# Mutating a minibinder against the lipid A deacylase PagL

The target was the lipid A deacylase PagL from Piscirickettsiaceae.

Target sequence: MFIFKRFRPSFLFICTLFMLSTSNSRAADTSNDMMMNLTILGAIGSLGYACYEGKGPCSLDPLNTDRLTLSLDVGADNSTHNERIALGADWHEALFENKHFEINGRWEVNINRWHSSKKHPVNKSGYIVGLTPVFNYTWKTGSVKPFLELGGGPQYLSDVTIENEFKSTQFQFGSILGLGIQTNRFEIGYRYLHISNANIELPNPGTDFHNLHLGLKF

Starting binder: SAEEEVARFLREKLESTEDEIEEAVKFFRDYDGDDDEELEEIIQLWFDMAAYNYRKRKRERGEPIDVDEEALLREFKRLARNLVASQ

The predicted pose of the binder on its target:
Amino acid sequence: MFIFKRFRPSFLFICTLFMLSTSNSRAADTSNDMMMNLTILGAIGSLGYACYEGKGPCSLDPLNTDRLTLSLDVGADNSTHNERIALGADWHEALFENKHFEINGRWEVNINRWHSSKKHPVNKSGYIVGLTPVFNYTWKTGSVKPFLELGGGPQYLSDVTIENEFKSTQFQFGSILGLGIQTNRFEIGYRYLHISNANIELPNPGTDFHNLHLGLKF
Amino acid sequence: SAEEEVARFLREKLESTEDEIEEAVKFFRDYDGDDDEELEEIIQLWFDMAAYNYRKRKRERGEPIDVDEEALLREFKRLARNLVASQ
């Protein structure tokens, strides 16, 4: 039996650095700070569990996927509005499953367009592309199943500025907290999206989109 | 003029390039908003970009970074607000 069923230390170290580097030193909006912290902690915890089990993104074959999901997220961070399209590919094997509950997930490749409704924005539009492992916590209550999502991964900005915020780098990290209901064919819910540069450079302001989420499963 | 004061500040204190200076000054010259909180955000953004570029150029050249950014920000806010007010 190989002792390397556990997650590799370099990946855990990178995730730990990400968590440590997302703290802002300013008096931030307390509700957004709580959302951000829960999302990042939940995503790292989910990834840690996947790597302990050697499944999903931490499997020996992480590209072994089954169903596709096409999703649309629309919403805003105050005056900055966004429309996100993602193509998801479900990991072949559930991370955990019993008759009442399951943990599974998918890769998501996204493009997330944003635009400002301000009269005088320094930057009025742009887009964000990325790759995100998204963990899905599903309660098997019937044909309509409530779920919780947690995810986090690399994002790339078309510009270093989103509206009136200087993000310092085009490379960013994006986090997802979602909740909703799903069937075998579709899902609908709410997504919180947090984007920051993980203190790779300062300043590191967060962008916090609040989205309506709709997904179609193939 | 108010534009020359902003340009001189950026050039002398933050070593901004002429292209960077022109972009900032043009934005403030053309700005006709009346929301003080919005203007504060915009001033902060332009300063953050200029300070970031200053630090990046210093690091690339191996030069020491010995500036009081808080003091520079206060002065930049004053100059930028004066430029907007002079419209």

All structures and outcomes here were computed predictions, with nothing measured at the bench.

## Around the target's Val122 and Phe166

The first variant combined F27N, D32Q and I42N, and the predicted effect was neutral. The binder's Phe27 in helix 2 and Ile42 in helix 3 had rested against the target's Val122, while Asp32, in the loop between those helices, had hydrogen-bonded to target His120. These contacts faded, but the binder's Glu41 found target Lys118 and Asn164, perhaps compensating. The starting design remained the current lead.

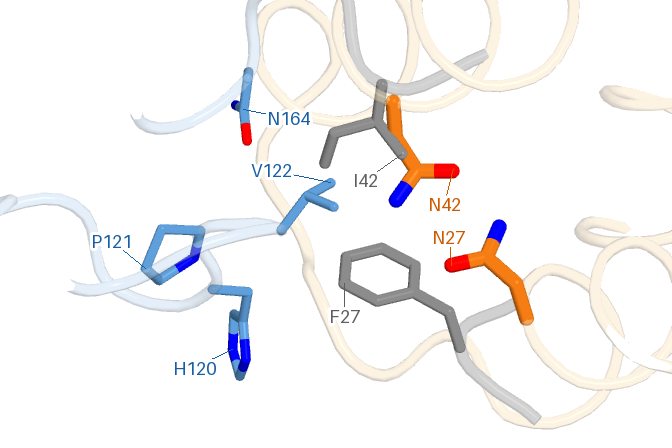
F27N and I42N, with old side chains in gray, new ones in orange, and target residues including His120 and Val122 in blue. The close-ups each come from a single predicted structure, whose polar contacts are dashed; the text follows the consensus of the predictions, so the two can differ.

With D32N, Y52W and R55Y, the modelled interface deteriorated. In helix 3, Tyr52 had lain against the target's Phe166, Ser168 and Glu201, and Arg55 had hydrogen-bonded to the backbone of target Leu202. The bulky new rings may have fitted poorly, but the variant could not be placed reliably, and it was dropped.

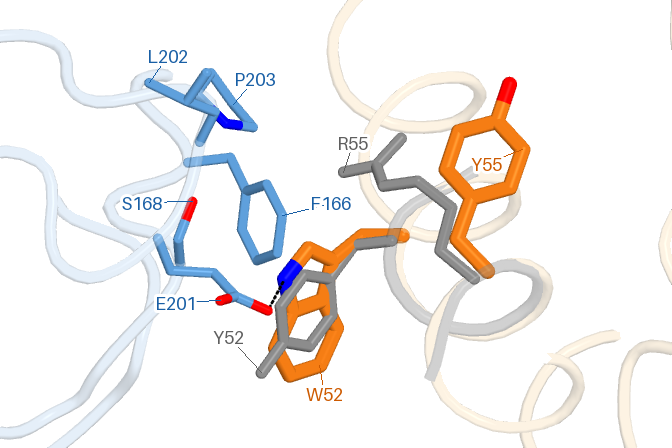
Y52W and R55Y beside the target's Phe166, Glu201 and Leu202.

Next came L45A, W46F and Y52H, and the modelled interface improved greatly. All three shrank side chains on helix 3. Ala45 only grazed the target where leucine had pressed on Val122, Asn164 and Glu165, while Phe46 stayed on target Val122 and His52 on target Phe166. The binder's Glu41 gained a salt bridge to Lys118 and a hydrogen bond to Asn164. Less bulk may have let the helix settle against the target's loops, though no single mutation can be credited. This variant became the current lead.

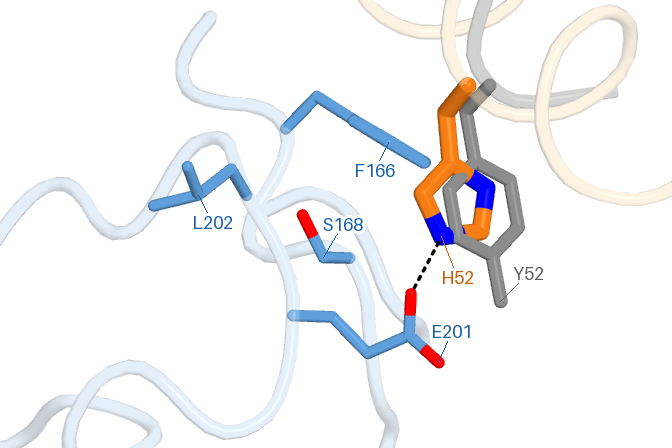
Y52H with the target's Phe166, Ser168 and Glu201.

Adding E38Y, D48A and R61N gave a design predicted to bind more tightly. Near the start of helix 3, Glu38 had hardly reached the target, whereas Tyr38 lay against Lys118, Pro121, Glu163 and Asn164, hydrogen-bonding to the last two. Ala48 kept target Phe166 but lost Pro203, and position 61 stayed off the interface.

The binder's Asp32 and Asp35 now formed salt bridges with target Lys119 and Lys118, respectively, while its Glu41 and Arg59 lost theirs. Tyrosine, offering both a broad ring and a hydroxyl, was a plausible contributor, but it was not tested alone. All three mutations were carried into the current lead.

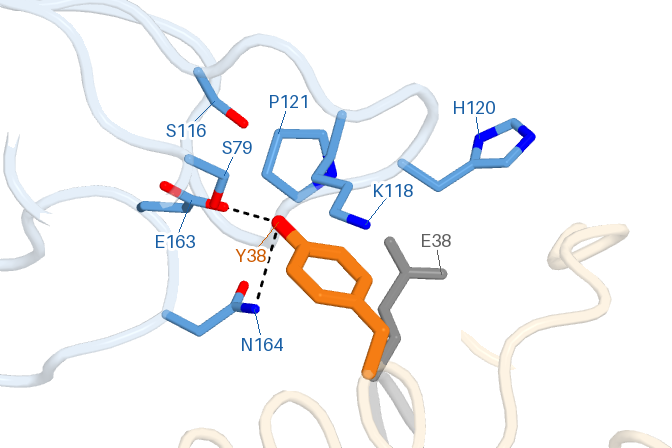
E38Y among the target's Lys118, Pro121, Glu163 and Asn164.

## Along the binder's third helix

For S16A, F27Y and Y38E, the predicted effect was strongly negative. Binder position 16 made no lasting contact in either form. Tyr27 traded packing against target Pro121 and Val122 for a hydrogen bond to the His120 backbone, and Glu38 merely brushed Lys118 and Asn164. The binder's Asp35 also lost its salt bridge, so one new bond apparently could not cover the losses.

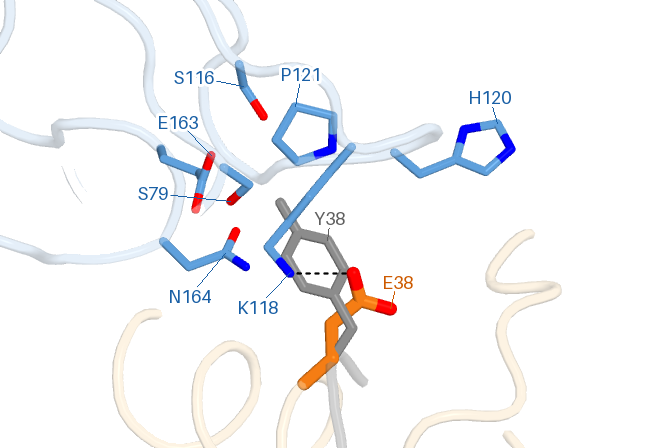
Y38E near the target's Lys118, Pro121 and Asn164.

The variant carrying I42T, A48I and H52I was predicted to bind far more weakly. In the current lead, Ile42 touched target Val122, Ala48 touched Phe166, and His52 met Phe166 and Pro203 while hydrogen-bonding to Glu201. No dependable complex emerged. An isoleucine side chain cannot make that bond, and three beta-branched replacements may also have strained the helix.

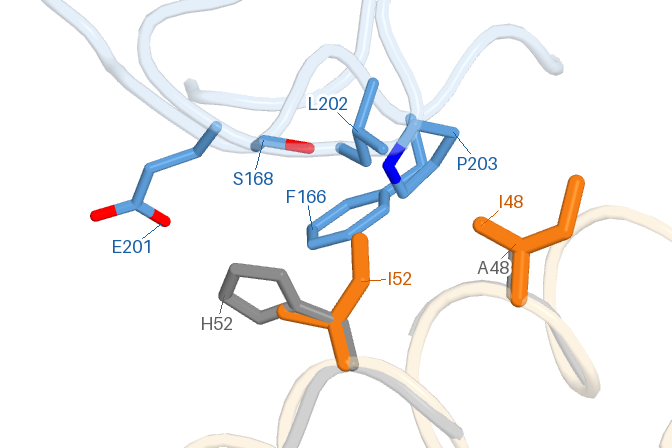
H52I and A48I, overlaid on the current lead's pose, by the target's Phe166, Glu201 and Pro203.

G33Y, E41Q and R55E made the modelled interface deteriorate sharply. The binder's Gly33 had skimmed target His120, Glu41 had bonded to Asn164, and Arg55 to the Leu202 backbone. The new placement was uncertain. Losing a flexible loop glycine, or putting a negative charge near target Glu201, could each have contributed.

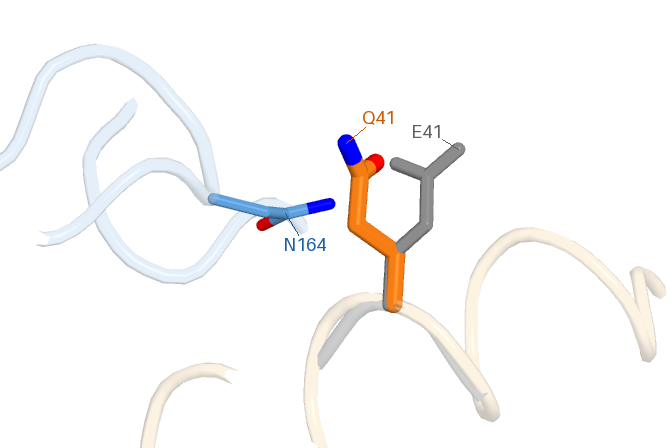
E41Q, superimposed on the current lead's pose, with the target's Asn164.

The combination of Y38V, A45N and M49Y had a large negative predicted effect. Val38 retained only Lys118 of the tyrosine's target partners, and the binder's Asp32 and Asp35 lost their salt bridges. Asn45 added a hydrogen bond to target Thr161, and Tyr49 stayed on Phe166. The binder's Glu41 and Arg59 regained salt bridges, but Glu41 also approached target Glu163, a probable source of repulsion.

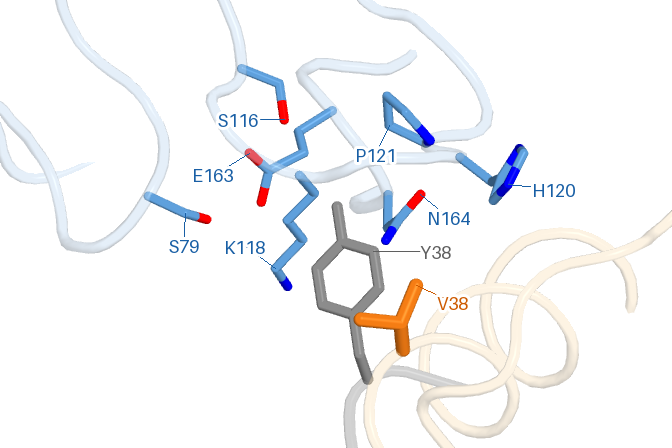
Y38V facing the target's Lys118, Glu163 and Asn164.

## Around the target's Lys118 and His120

After V6L, E22D and Y38E, the design was predicted to bind more weakly. Positions 6 and 22, in helices 1 and 2, had no stable target contact before or after. Glu38 leaned on target His120 and gave up the tyrosine's hydrogen bonds, while Glu41 replaced Asp35 as the binder's partner for Lys118. Position 38 was the likeliest cause, although the other mutations could have affected the fold.

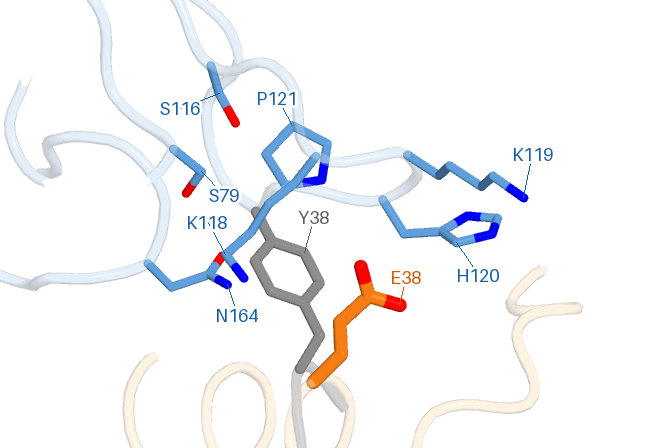
Y38E alongside the target's Lys118, Lys119 and His120.

Y38E, M49R and H52Y together left the modelled interface about as good as before. Glu38 again moved to target His120, and the binder loop lost both salt bridges. However, Arg49 kept methionine's contact with target Phe166, Tyr52 spread over Phe166, Ser168 and Glu201, and the binder's Glu41 and Arg59 paired with Lys118 and Glu201. These gains may have offset the loss of Tyr38. The current lead was retained.

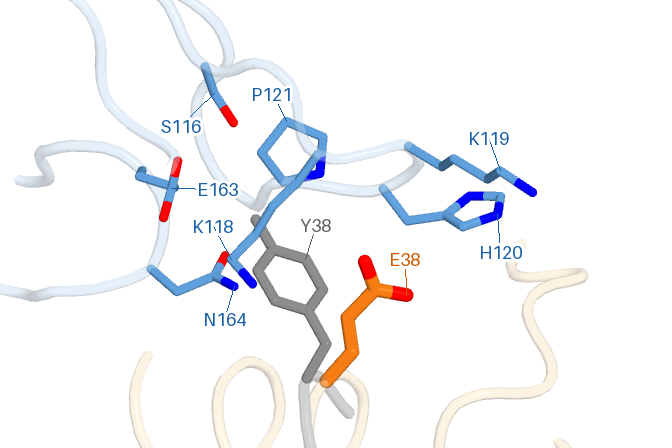
Y38E with the target's His120, Glu163 and Asn164.

With F27L, I42L and M49V, predicted binding was much weaker. Leu42 reached target Pro121 as well as Val122, but Leu27 scarcely met that pair, and Val49 all but lost Phe166. The binder loop shed packing against target His120 and its salt bridge to Lys118. Every replacement was hydrophobic, which suggests that reach and shape mattered too.

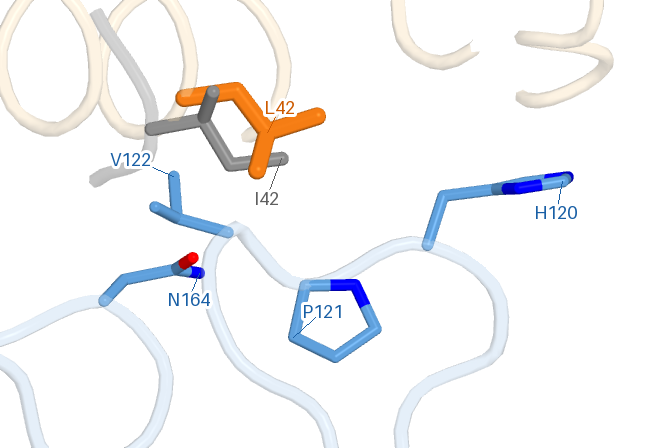
I42L next to the target's Pro121 and Val122.

F27G, Y31F and E41I followed, and the modelled interface deteriorated severely. The mutations removed the binder's ring over target Pro121 and Val122, the hydroxyl of the tyrosine beside His120, and the carboxylate bonded to Asn164. Glycine may also have loosened helix 2, but without a trustworthy arrangement the new contacts were unknown.

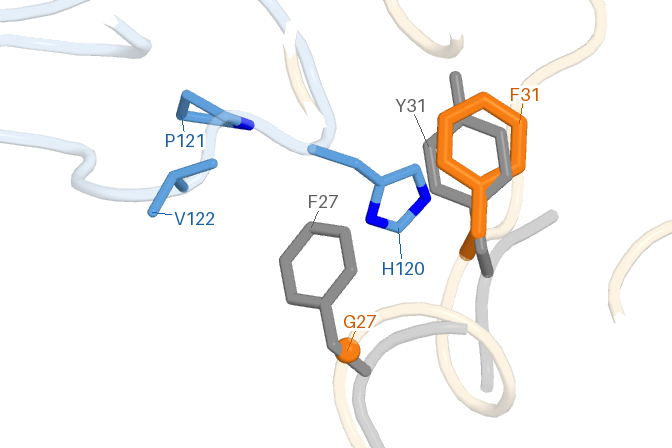
F27G and Y31F, placed on the current lead's pose, near the target's His120, Pro121 and Val122.

## The binder loop and its flanking helices

The predicted effect of D35Y, I42S and H52W was heavily negative. Tyr35 could not keep aspartate's salt bridge to target Lys118, and the small, polar Ser42 hardly reached Val122. Trp52 found target Val160 and the Ser168 backbone and kept Phe166, but gave up Glu201 and Pro203. The binder also lost packing from Tyr31, Asp32 and Tyr38, which suggests it had shifted.

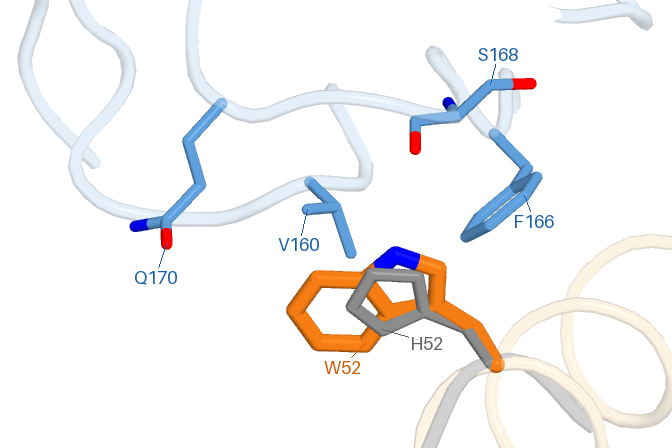
H52W by the target's Val160, Phe166 and Ser168, with the old binder overlaid on the new pose.

A variant with D32V, A48K and R55K was expected to bind much more weakly. Valine could not reproduce Asp32's salt bridge to target Lys119 or its hydrogen bond to His120. Lysines replaced the small alanine against target Phe166 and the arginine bonded to Leu202. With no convincing binding mode, the contacts could not settle the cause.

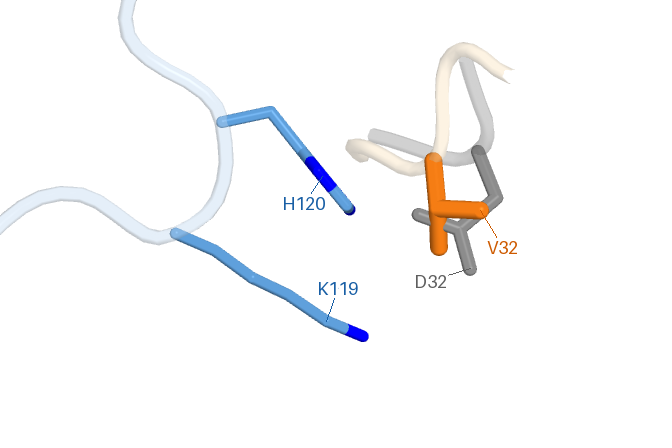
D32V, mapped onto the current lead's pose, with the target's Lys119 and His120.

When D36E, Y38L and M49R were introduced, the modelled interface deteriorated markedly. The binder's position was unresolved. Its Asp36 had made no regular contact, and Arg49 had appeared in a neutral variant, so suspicion fell on Leu38, whose side chain could not hydrogen-bond to target Glu163 or Asn164.

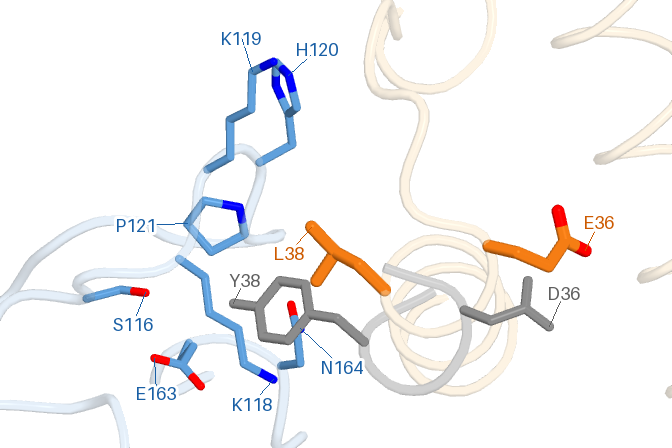
Y38L and D36E with the target's Lys118, Glu163 and Asn164.

F27Y, D32P and H52Y produced a strongly negative predicted effect. Tyr27 again swapped packing for a bond to the target's His120 backbone. Pro32 touched His120 but lacked aspartate's polar interactions, and the binder's Tyr31 and Asp35 lost their contacts. Tyr52 bonded to the backbone of target Ser168, apparently too little to make up for the disturbed loop.

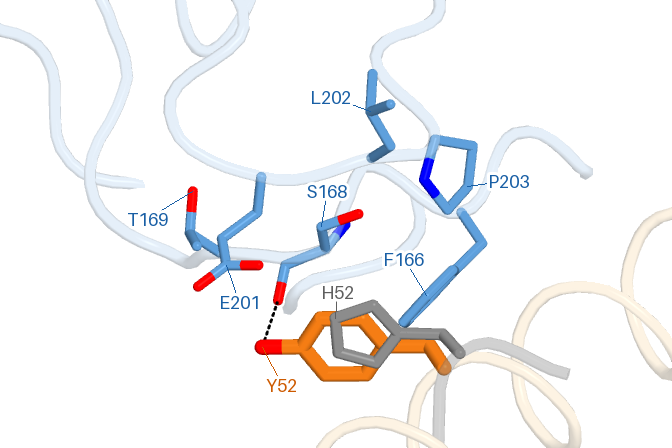
H52Y against the target's Phe166, Ser168 and Glu201.

For Y38V, I42M and A45T, the prediction was far weaker binding. The current lead had set Tyr38 and Ala45 against target Asn164, and Ile42 against Val122. The variant had no reliable placement. Losing the ring while adding two beta-branched residues to helix 3 may have spoiled that fit.

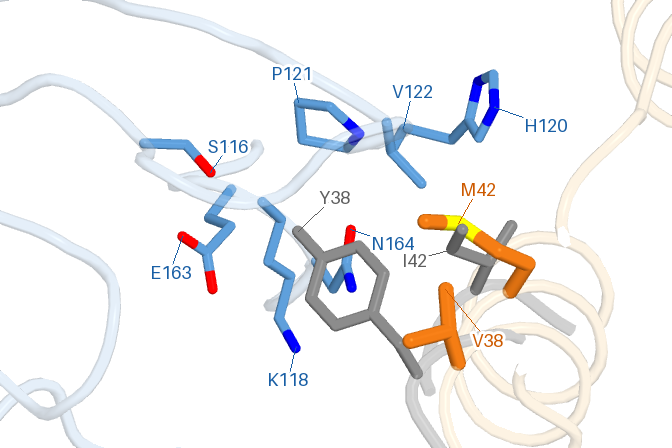
Y38V and I42M near the target's Lys118, Val122 and Asn164.

With F27Y, D32L and E41D, the modelled interface deteriorated greatly. The mutations added a hydroxyl beside the target's nonpolar Pro121 and Val122, removed the charge paired with Lys119, and shortened the side chain reaching Asn164. Any could have mattered, as the complex was too uncertain to interpret.

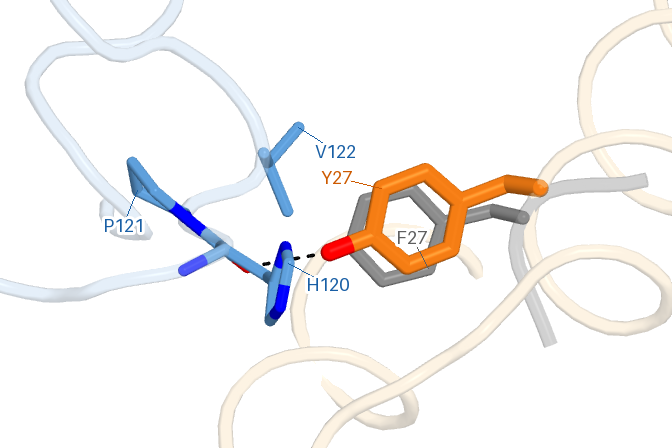
F27Y beside the target's His120, Pro121 and Val122.

## The whole interface

The best design carried L45A, W46F and Y52H together with E38Y, D48A and R61N. Its interface was modelled with confidence, and it was predicted to bind far more tightly than the starting binder.

Final sequence: SAEEEVARFLREKLESTEDEIEEAVKFFRDYDGDDDEYLEEIIQAFFAMAAHNYRKRKRENGEPIDVDEEALLREFKRLARNLVASQ

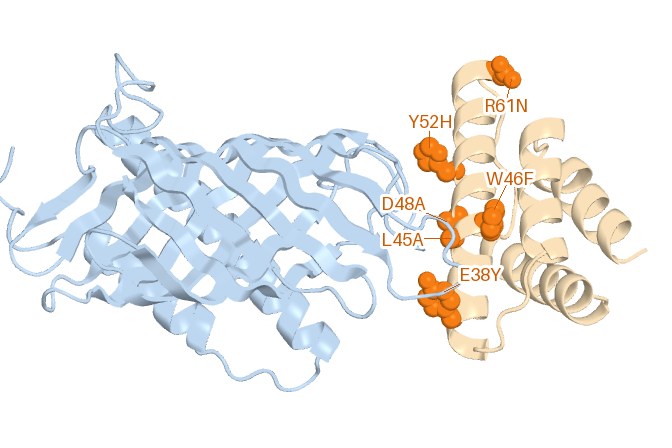
The final complex, with the target in pale blue, the binder in pale orange, and side chains that differ from the start as orange spheres.

The predictions favored a helix laid across the target's loops, supported by an acidic binder loop. There, Asp32 and Asp35 matched target Lys119 and Lys118, and Tyr31 rested on His120. On the helix, Tyr38 and Glu41 supplied hydrogen bonds around target Glu163 and Asn164, although one combination tolerated glutamate at 38. The binder's hydrophobic Phe27, Ile42 and Phe46 surrounded Val122, even if polar residues at 27 and 42 had been tolerated in the starting design.

Further along, the predictions favored modest bulk: alanines at binder positions 45 and 48, a long side chain at 49 to reach target Phe166, histidine or possibly tyrosine at 52, and arginine at 55 for the Leu202 backbone. They disfavored variants with tryptophan at 52, tyrosine at 27, aliphatic residues at 38, new beta-branched residues in helix 3, or nonpolar and aromatic replacements for the loop's Asp32 and Asp35. Because mutations always came in groups, each of these preferences is an inference from combinations.